The starting design was an antibody Fv that lay across a helix of a DUF1491 family protein from Phreatobacter, with its heavy-chain loops reaching onto the neighbouring strand. All structures and binding effects here are model predictions, and experiments might show otherwise.

Target: MRVTSGFWVSAFIRRVGLEGGFATLRRRGAEEAGAIAVTVSRASDRLVALFLQAPQSVFGEDRPEDRLFVAAWPEIFVEEEKVRDKLDREIRFDPDLWIVDVDDRDGRSFLDIART

Starting design: VH: QVQLVQSGAEVKKPGSSVKVSCKASGGSINNYGISWVRQAPGQGLEWMGWIIAITRAANYAQKFQGRVIITADESSNTAYMELNSLKSEDTAVYYCAKEQDIYPKDRESYLIFGLQIWGQGTMVTVSS VL: DIVLTQTPLSLPVSLGDQASISCRSSQSLVTKSGNTNLHWYLQKPGQSPKLLIYKVSNRFSGVPDRFSGSGSGTDFTLKISRVEAEDLGVYFCSQETYLEGFTFGAGTKLELK

Folding the sequences together gives this model.
């Protein structure tokens, strides 16, 4: 059984912190099954990555804490405005969306990334 | 500065429930996590569970799963721990404690870990 | 499940002595990023526990520099260079993981001979 989105987000925030990153909740989504978006900022520039749950999130049933993410763009890190505009559209489409912001010196996402 | 003040001592009968409050001051409880830890008389420390108030998601130690409910109320800046189906073995001092900052003033504050600030403790006595 | 074993369980000292308390973990506490979330607390008689050392060797705010932590992997040590009366009480090591929360050692009572 997959853990709730709220549980996953709480565990993720704690994991990022314990691994030396910095994670905050920007937007609370639906507790049980809201989709999760994660942004990543880094020290080297003003670019931001956006990761969205992969379409196969329902297939990660072996490990309840496992969720897969995919970068929203091939270049991964893009201008902040582009991320903001995408998130605004995602929220309109899915009002149950969780948004977590990660800041890490080296730009780590701390996520399981689906290969594309 | 964050301070945690807990509700007063309680005497309970077996089979009843207790709900201990933990009121924060000096900042919003949305800014950090809260753990609950108990200590039976003359015994060590036992972690019961935690909550990140902003997510409203709690997680519990396996031993307490199904008996404990941890919640937070943003409007009163208070966390709660409810322990149900009390037994005499549940006689203990119950502590709330502040964990790592999620919304720190600076990055150095985010890098501080562990149970940083503890409430004064609440004695719960379960006797027939 | 991670088990923390503290030794000794009781440590008689005279004021001014150096004291050393050991904490051994049943498995490595090193995370994928090389961090170790091993902490130390002191509980003085009649008081709540207080954080002393976090992440092996970092002193929490207000903790005197006579307290130091060290170790790696599975073996950790808290040292007090010169014991003062205010240092008496029970010392707990603890570890945390993001999913399973906190685990505590059984405690080491630092007491006068």
């Amino acid at each position: 059984m997959r853990v709730t989105s709220g549980f996953w987000v709480s565990a993720f925030i704690r994991r990022v912190g314990l691994e030396g990153g910095f994670a905050t909740l920007r937007r609370r989504g639906a507790e049980e099954a809201g989709a999760i978006a994660v942004t990543v900022s880094r020290a080297s520039d003003r670019l931001v990555a956006l990761f969205l749950q992969a379409p196969q999130s329902v297939f990660g049933e072996d490990r309840p804490e496992d969720r897969l993410f995919v970068a929203a763009w091939p270049e991964i890190f893009v201008e902040e405005e582009k991320v903001r505009d995408k998130l605004d559209r995602e929220i309109r489409f899915d009002p149950d969306l969780w948004i977590v912001d990660v800041d890490d010196r080296d730009g780590r996402s701390f996520l399981d990334i689906a290969r594309t | 500065q964050v301070q945690l003040v807990q509700s007063g001592a309680e005497v309970k009968k077996p089979g009843s429930s207790v709900k201990v409050s933990c009121k924060a001051s000096g900042g919003s409880i949305n800014n950090y996590g809260i753990s609950w830890v108990r200590q039976a008389p003359g015994q060590g420390l036992e972690w019961m569970g935690w909550i990140i108030a902003i997510t409203r998601a709690a997680n519990y130690a396996q031993k307490f799963q199904g008996r404990v409910i941890i919640t937070a109320d943003e409007s009163s800046n208070t966390a709660y721990m409810e322990l149900n189906s009390l037994k005499s073995e549940d006689t203990a001092v119950y502590y709330c404690a502040k964990e790592q900052d999620i919304y720190p003033k600076d990055r150095e504050s985010y890098l501080i870990f562990g149970l940083q600030i503890w409430g004064q403790g609440t004695m719960v006595t379960v006797s027939s | 499940d991670i088990v923390l074993t503290q030794t000794p369980l009781s440590l008689p000292v005279s004021l001014g002595d150096q004291a050393s308390i050991s904490c051994r973990s049943s498995q490595s506490l090193v995370t994928k990023s090389g961090n170790t979330n091993l902490h130390w607390y002191l509980q003085k008689p009649g008081q709540s526990p207080k954080l002393l050392i976090y992440k092996v060797s970092n002193r929490f705010s207000g903790v005197p520099d006579r307290f130091s932590g060290s170790g790696s992997g599975t073996d950790f040590t808290l040292k007090i260079s010169r014991v003062e009366a205010e240092d008496l009480g029970v010392y707990f090591c603890s570890q945390e993981t993001y999913l399973e929360g906190f685990t505590f050692g059984a405690g080491t009572k630092l007491e006068l001979k």

Binder residues carry H: or L: for the heavy or light chain and are numbered sequentially along each; target residues have no prefix.

The helix ran from Gly6 to Glu19. Near its middle, Arg14 formed a salt bridge with H:Glu99 and lay against H:Trp50, H:Ile52 and L:Tyr98. CDR-L1 gathered around Leu18 and Glu19, while L:Leu99 covered Phe7 at the other end. CDR-H3 followed the strand from Phe22 to Leu25, and CDR-H2 reached Arg28 beyond it.

## Variant 1: H:110, H:113 and L:33

Under H:Tyr110 to Gln, H:Phe113 to Leu and L:Ser33 to Gly, the predicted interface became stronger. The glutamine gave up the tyrosine's hydrogen bond to the Gly21 backbone and only grazed Phe22. The leucine kept Leu18 but left Gly17, and the glycine retained just a backbone hydrogen bond to Glu19.

Such losses hardly explain a gain, though new packing of H:Thr55 against Ser10 and L:Asn35 against Glu19 may have compensated. All three mutations entered the baseline.

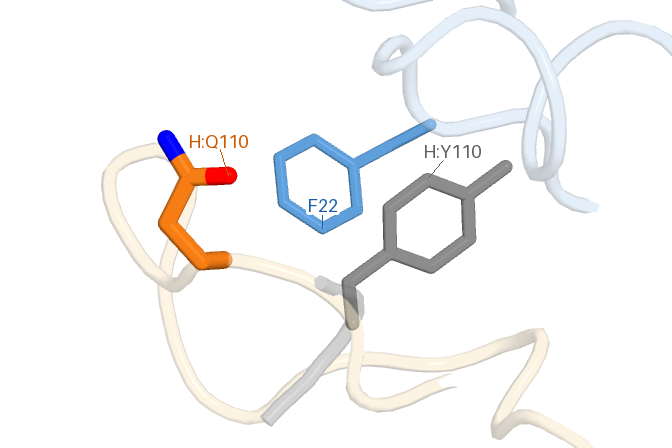
H:Tyr110 to Gln beside Phe22, with the old binder laid onto the new pose, the old side chain gray, the new one orange and the target blue. Throughout, dashed lines are the polar contacts of just the one model drawn; the text counts only contacts that most of the models share.

## Variant 2: H:52 and H:54

Next came H:Ile52 to Val and H:Ile54 to His, and predicted binding worsened sharply. H:Ile52 had spanned Ser10, Ile13 and Arg14, whereas the shorter valine scarcely reached Ser10. The histidine preserved the Leu25 contact and the backbone hydrogen bond to Arg28. Lost helix packing was a plausible cause, although a polar ring beside Leu25 may also have cost something. The baseline stood.

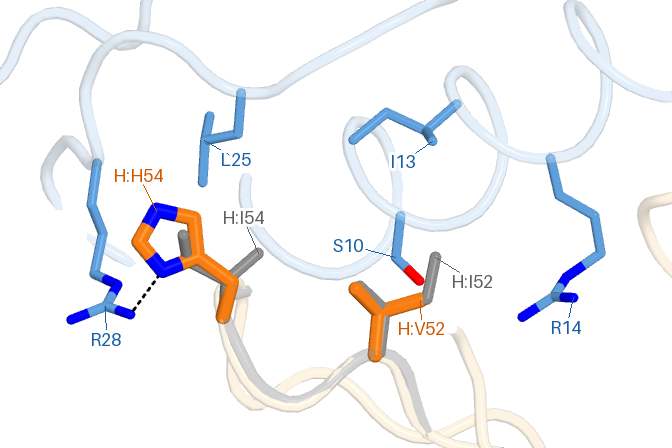
H:Ile52 to Val and H:Ile54 to His, with Ser10, Ile13, Arg14, Leu25 and Arg28.

## Variant 3: H:109 and L:99

Carrying H:Ser109 to Asp and L:Leu99 to Phe, the binder was predicted to attach less firmly. H:109 remained at the fringe of Phe22, but the phenylalanine lost the leucine's hold on Phe7, perhaps because the ring fitted poorly. Arg14 gained polar bonds to L:Glu96 and L:Thr97 while losing packing from H:Ile52 and L:Tyr98. Neither mutation was kept.

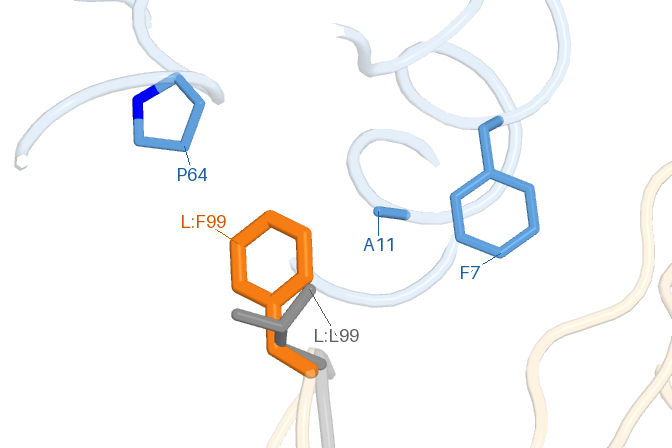
L:Leu99 to Phe, with Phe7, Ala11 and Pro64.

## Variant 4: L:37 and L:97

Under L:Asn37 to His and L:Thr97 to Gly, computed affinity moved steeply downward. Like the asparagine, the histidine lay against Leu18 and bonded to its backbone. The glycine traded a faint Leu18 contact for a backbone hydrogen bond to Arg14. Nearby, however, L:Asn35 lost its packing and its bond to the Glu19 backbone, so the larger histidine may have disturbed CDR-L1. The baseline was unchanged.

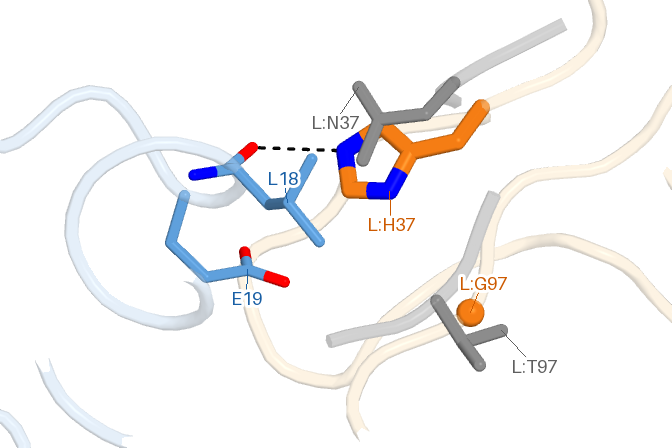
L:Asn37 to His and L:Thr97 to Gly, with Leu18 and Glu19.

## Variant 5: H:52 and L:35

H:Ile52 to Leu with L:Asn35 to Leu improved predicted binding. H:Leu52 kept Ser10 but drew back from Ile13 and Arg14, and L:Leu35 rested against Glu19 without the asparagine's hydrogen bonds.

Around them, H:Trp50 reached Ser10, H:Thr55 shifted its packing to Trp98, and the L:Lys32 backbone bonded to Glu19, although H:Arg107 lost a salt bridge to Asp103. The benefit may have come from this resettling and could not be assigned to either leucine. Both joined the baseline.

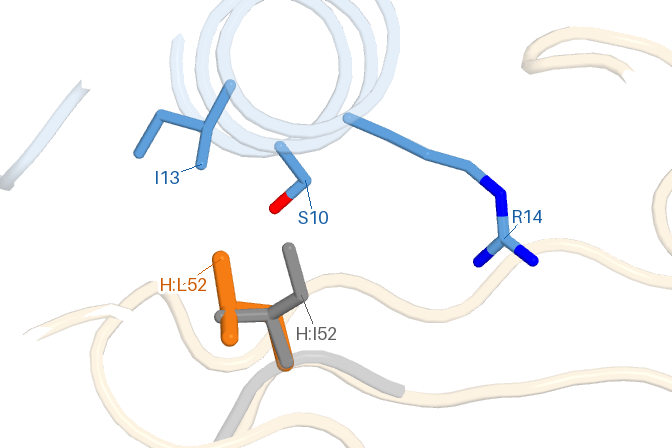
H:Ile52 to Leu, with Ser10, Ile13 and Arg14.

## Variant 6: H:102, L:96 and L:97

Here the mutations were H:Ile102 to Ala, L:Glu96 to Asp and L:Thr97 to Ile, and modelled binding became much worse. The aspartate still paired with Arg14 and touched Leu18, while the other two positions were marginal before and after. H:Thr55 lost its packing with Trp98, as did L:Asn37 with Leu18, but the contacts did not fully explain so large a drop. None was retained.

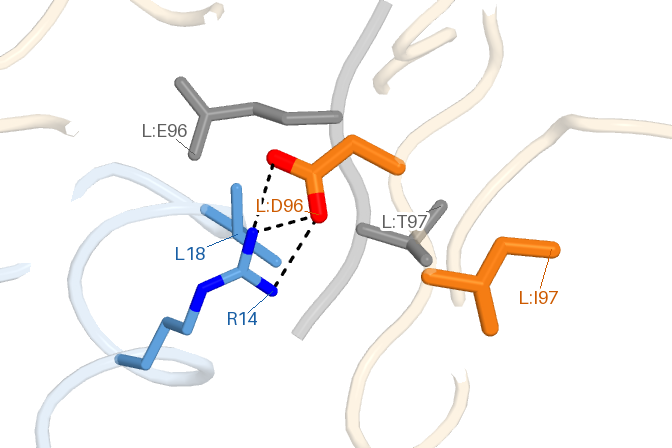
L:Glu96 to Asp and L:Thr97 to Ile, with Arg14 and Leu18.

## Variant 7: H:56, H:104 and L:31

With H:Arg56 to Lys, H:Pro104 to Asn and L:Thr31 to Leu, the binder was expected to hold far less firmly. The lysine no longer sat near the like-charged Arg28, but the asparagine lost the proline's contact with Phe22, and leucine had no hydroxyl to bond with Glu19. The H:Glu74 salt bridge to Arg28 and the H:Tyr103 bond to Leu25 also disappeared. These losses probably outweighed any relief of repulsion, and the baseline stayed.

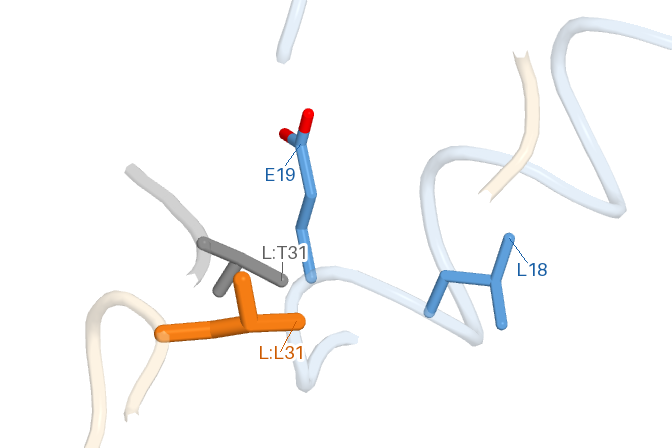
L:Thr31 to Leu, with Leu18 and Glu19.

## Variant 8: H:50 and L:33

Under H:Trp50 to Val and L:Gly33 to Phe, predicted affinity fell. The valine reached Arg14 but not Ser10, and H:Thr55 lost its Ser10 hydrogen bond and Trp98 contact. The phenylalanine spread over Glu19, Arg108 and Phe110, at the price of the backbone bond to Glu19. That added surface apparently could not repay the losses, and both mutations were dropped.

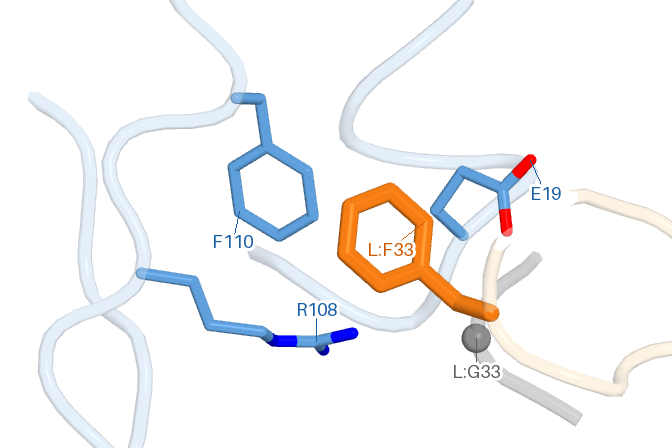
L:Gly33 to Phe, with the target's Glu19, Arg108 and Phe110.

## Variant 9: H:54 and L:96

H:Ile54 to Val with L:Glu96 to Arg greatly weakened predicted binding. The complex could not be placed reliably, leaving the new contacts unknown. In the baseline, H:Ile54 had met Leu25 and Arg28, and L:Glu96 had formed a salt bridge with Arg14. A positive charge facing that arginine was the likelier problem, though it was not tested alone. The baseline remained.

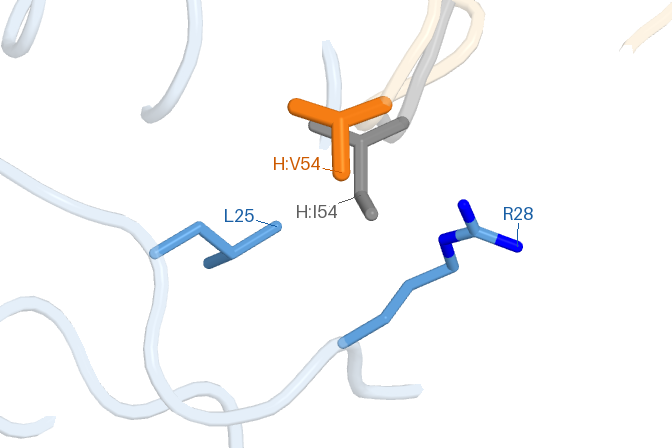
H:Ile54 to Val, with Leu25 and Arg28.

## Variant 10: L:33 and L:97

Under L:Gly33 to Ser and L:Thr97 to Gln, the modelled interface grew stronger. The restored serine kept the backbone bond to Glu19 and added packing there, along with hydrogen bonds to Glu19 and Arg108. The glutamine, like the threonine, only brushed Arg14 and Leu18.

The contacts pointed to the serine, suggesting that variant 1 had gained through its heavy-chain mutations, though neither variant isolated L:33. Both mutations passed into the baseline.

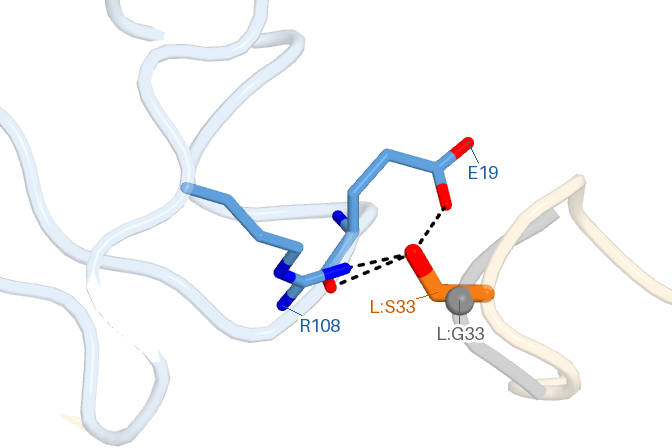
L:Gly33 to Ser, with Glu19 and Arg108.

## Variant 11: H:103 and L:99

The next pair was H:Tyr103 to Leu and L:Leu99 to Val, for which computed binding worsened. The tyrosine had lain on Thr24 and bonded to the Leu25 backbone; leucine lost that bond and hardly met Thr24. The valine fell short of Phe7. H:Leu111 replaced H:Pro104 against Phe22 and H:Ile102 reached Ile13, seemingly without making up the difference. Neither mutation was carried forward.

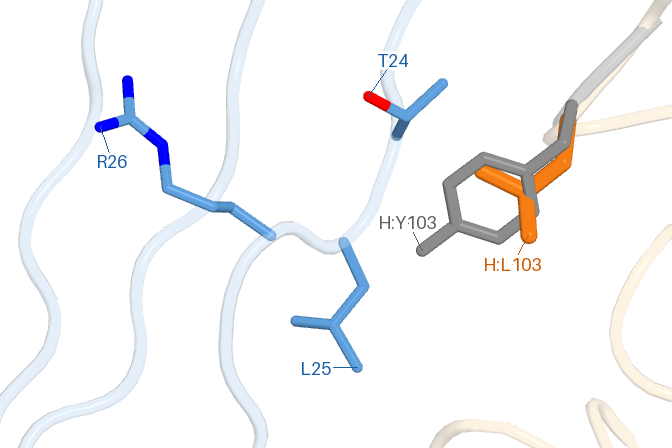
H:Tyr103 to Leu, with Thr24, Leu25 and Arg26.

## Variant 12: H:52, H:55 and L:35

Carrying H:Leu52 to Ile, H:Thr55 to Val and L:Leu35 to Phe, the binder was predicted to attach more loosely. H:Leu52 by now touched Ser10 and Ile13, and isoleucine did likewise. The phenylalanine extended from Glu19 to Gly20. The valine gained Gly6, Val9 and a backbone bond to Arg28, but lacked the hydroxyl that had bonded to Ser10. That bond may have mattered more than the additions. The baseline held.

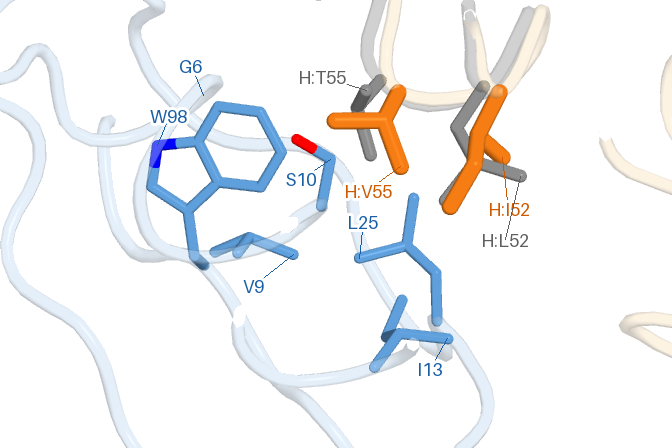
H:Thr55 to Val and H:Leu52 to Ile, with Gly6, Val9, Ser10, Ile13 and Trp98.

## Variant 13: H:52 and L:37

Under H:Leu52 to Phe and L:Asn37 to His, predicted affinity dropped a long way. The phenylalanine added Arg14 to the leucine's contacts, and the histidine engaged Leu18 as asparagine had, so the contacts offered no explanation. The same histidine had accompanied the large loss in variant 4, making it a suspect. Both mutations were discarded.

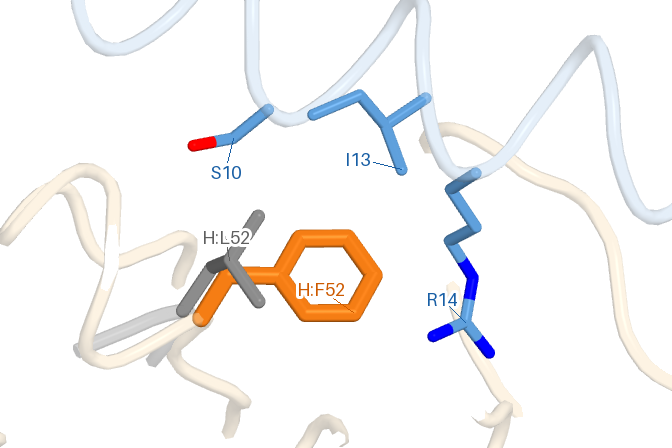
H:Leu52 to Phe, with Ser10, Ile13 and Arg14.

## Variant 14: L:35 and L:98

L:Leu35 to Ile with L:Tyr98 to Gln had essentially no effect on predicted binding. The isoleucine kept Glu19 and added Gly20. The glutamine stayed against Ala11 and Arg15, exchanging the ring's contact with Arg14 for a hydrogen bond to the Ala11 backbone. The changes may have roughly cancelled, and the baseline was kept.

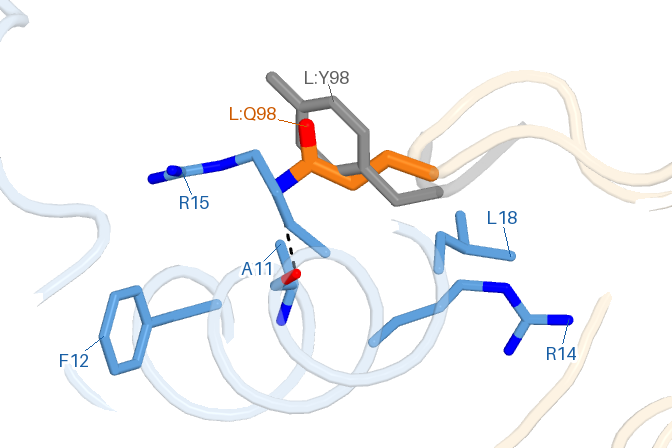
L:Tyr98 to Gln, with Ala11, Arg14 and Arg15.

## The resulting design and the target's preferences

The best design was variant 10: VH: QVQLVQSGAEVKKPGSSVKVSCKASGGSINNYGISWVRQAPGQGLEWMGWILAITRAANYAQKFQGRVIITADESSNTAYMELNSLKSEDTAVYYCAKEQDIYPKDRESQLILGLQIWGQGTMVTVSS VL: DIVLTQTPLSLPVSLGDQASISCRSSQSLVTKSGLTNLHWYLQKPGQSPKLLIYKVSNRFSGVPDRFSGSGSGTDFTLKISRVEAEDLGVYFCSQEQYLEGFTFGAGTKLELK

It differed from the start by H:Ile52 to Leu, H:Tyr110 to Gln, H:Phe113 to Leu, L:Asn35 to Leu and L:Thr97 to Gln. Its interface was confidently modelled, and its predicted binding was far better than the starting design's.

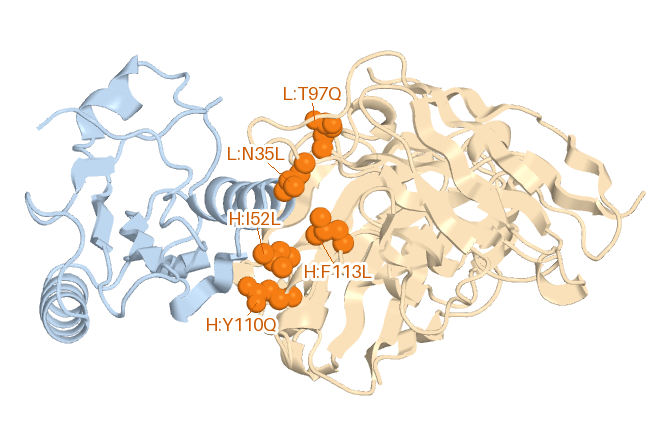
The final complex, with the target pale blue, the binder pale orange and side chains that differ from the start as orange spheres.

Since mutations always came in groups, preferences at single positions remain inferences. Along the helix, the predictions favored glutamates at H:99 and L:96 around Arg14, tryptophan at H:50, and leucines at H:52 against Ser10 and Ile13, at H:113 against Leu18 and at L:99 against Phe7. They favored small hydroxyl side chains at H:55 for Ser10 and at L:31 and L:33 for Glu19. Along the strand, they favored H:Ile54, H:Tyr103 and H:Pro104, while L:35 and L:98 appeared more tolerant.

The predictions argued against a positive charge facing Arg14, histidine at L:37, a larger or smaller side chain at H:52 or L:99, and swapping the hydrogen-bonding threonines for hydrophobic residues.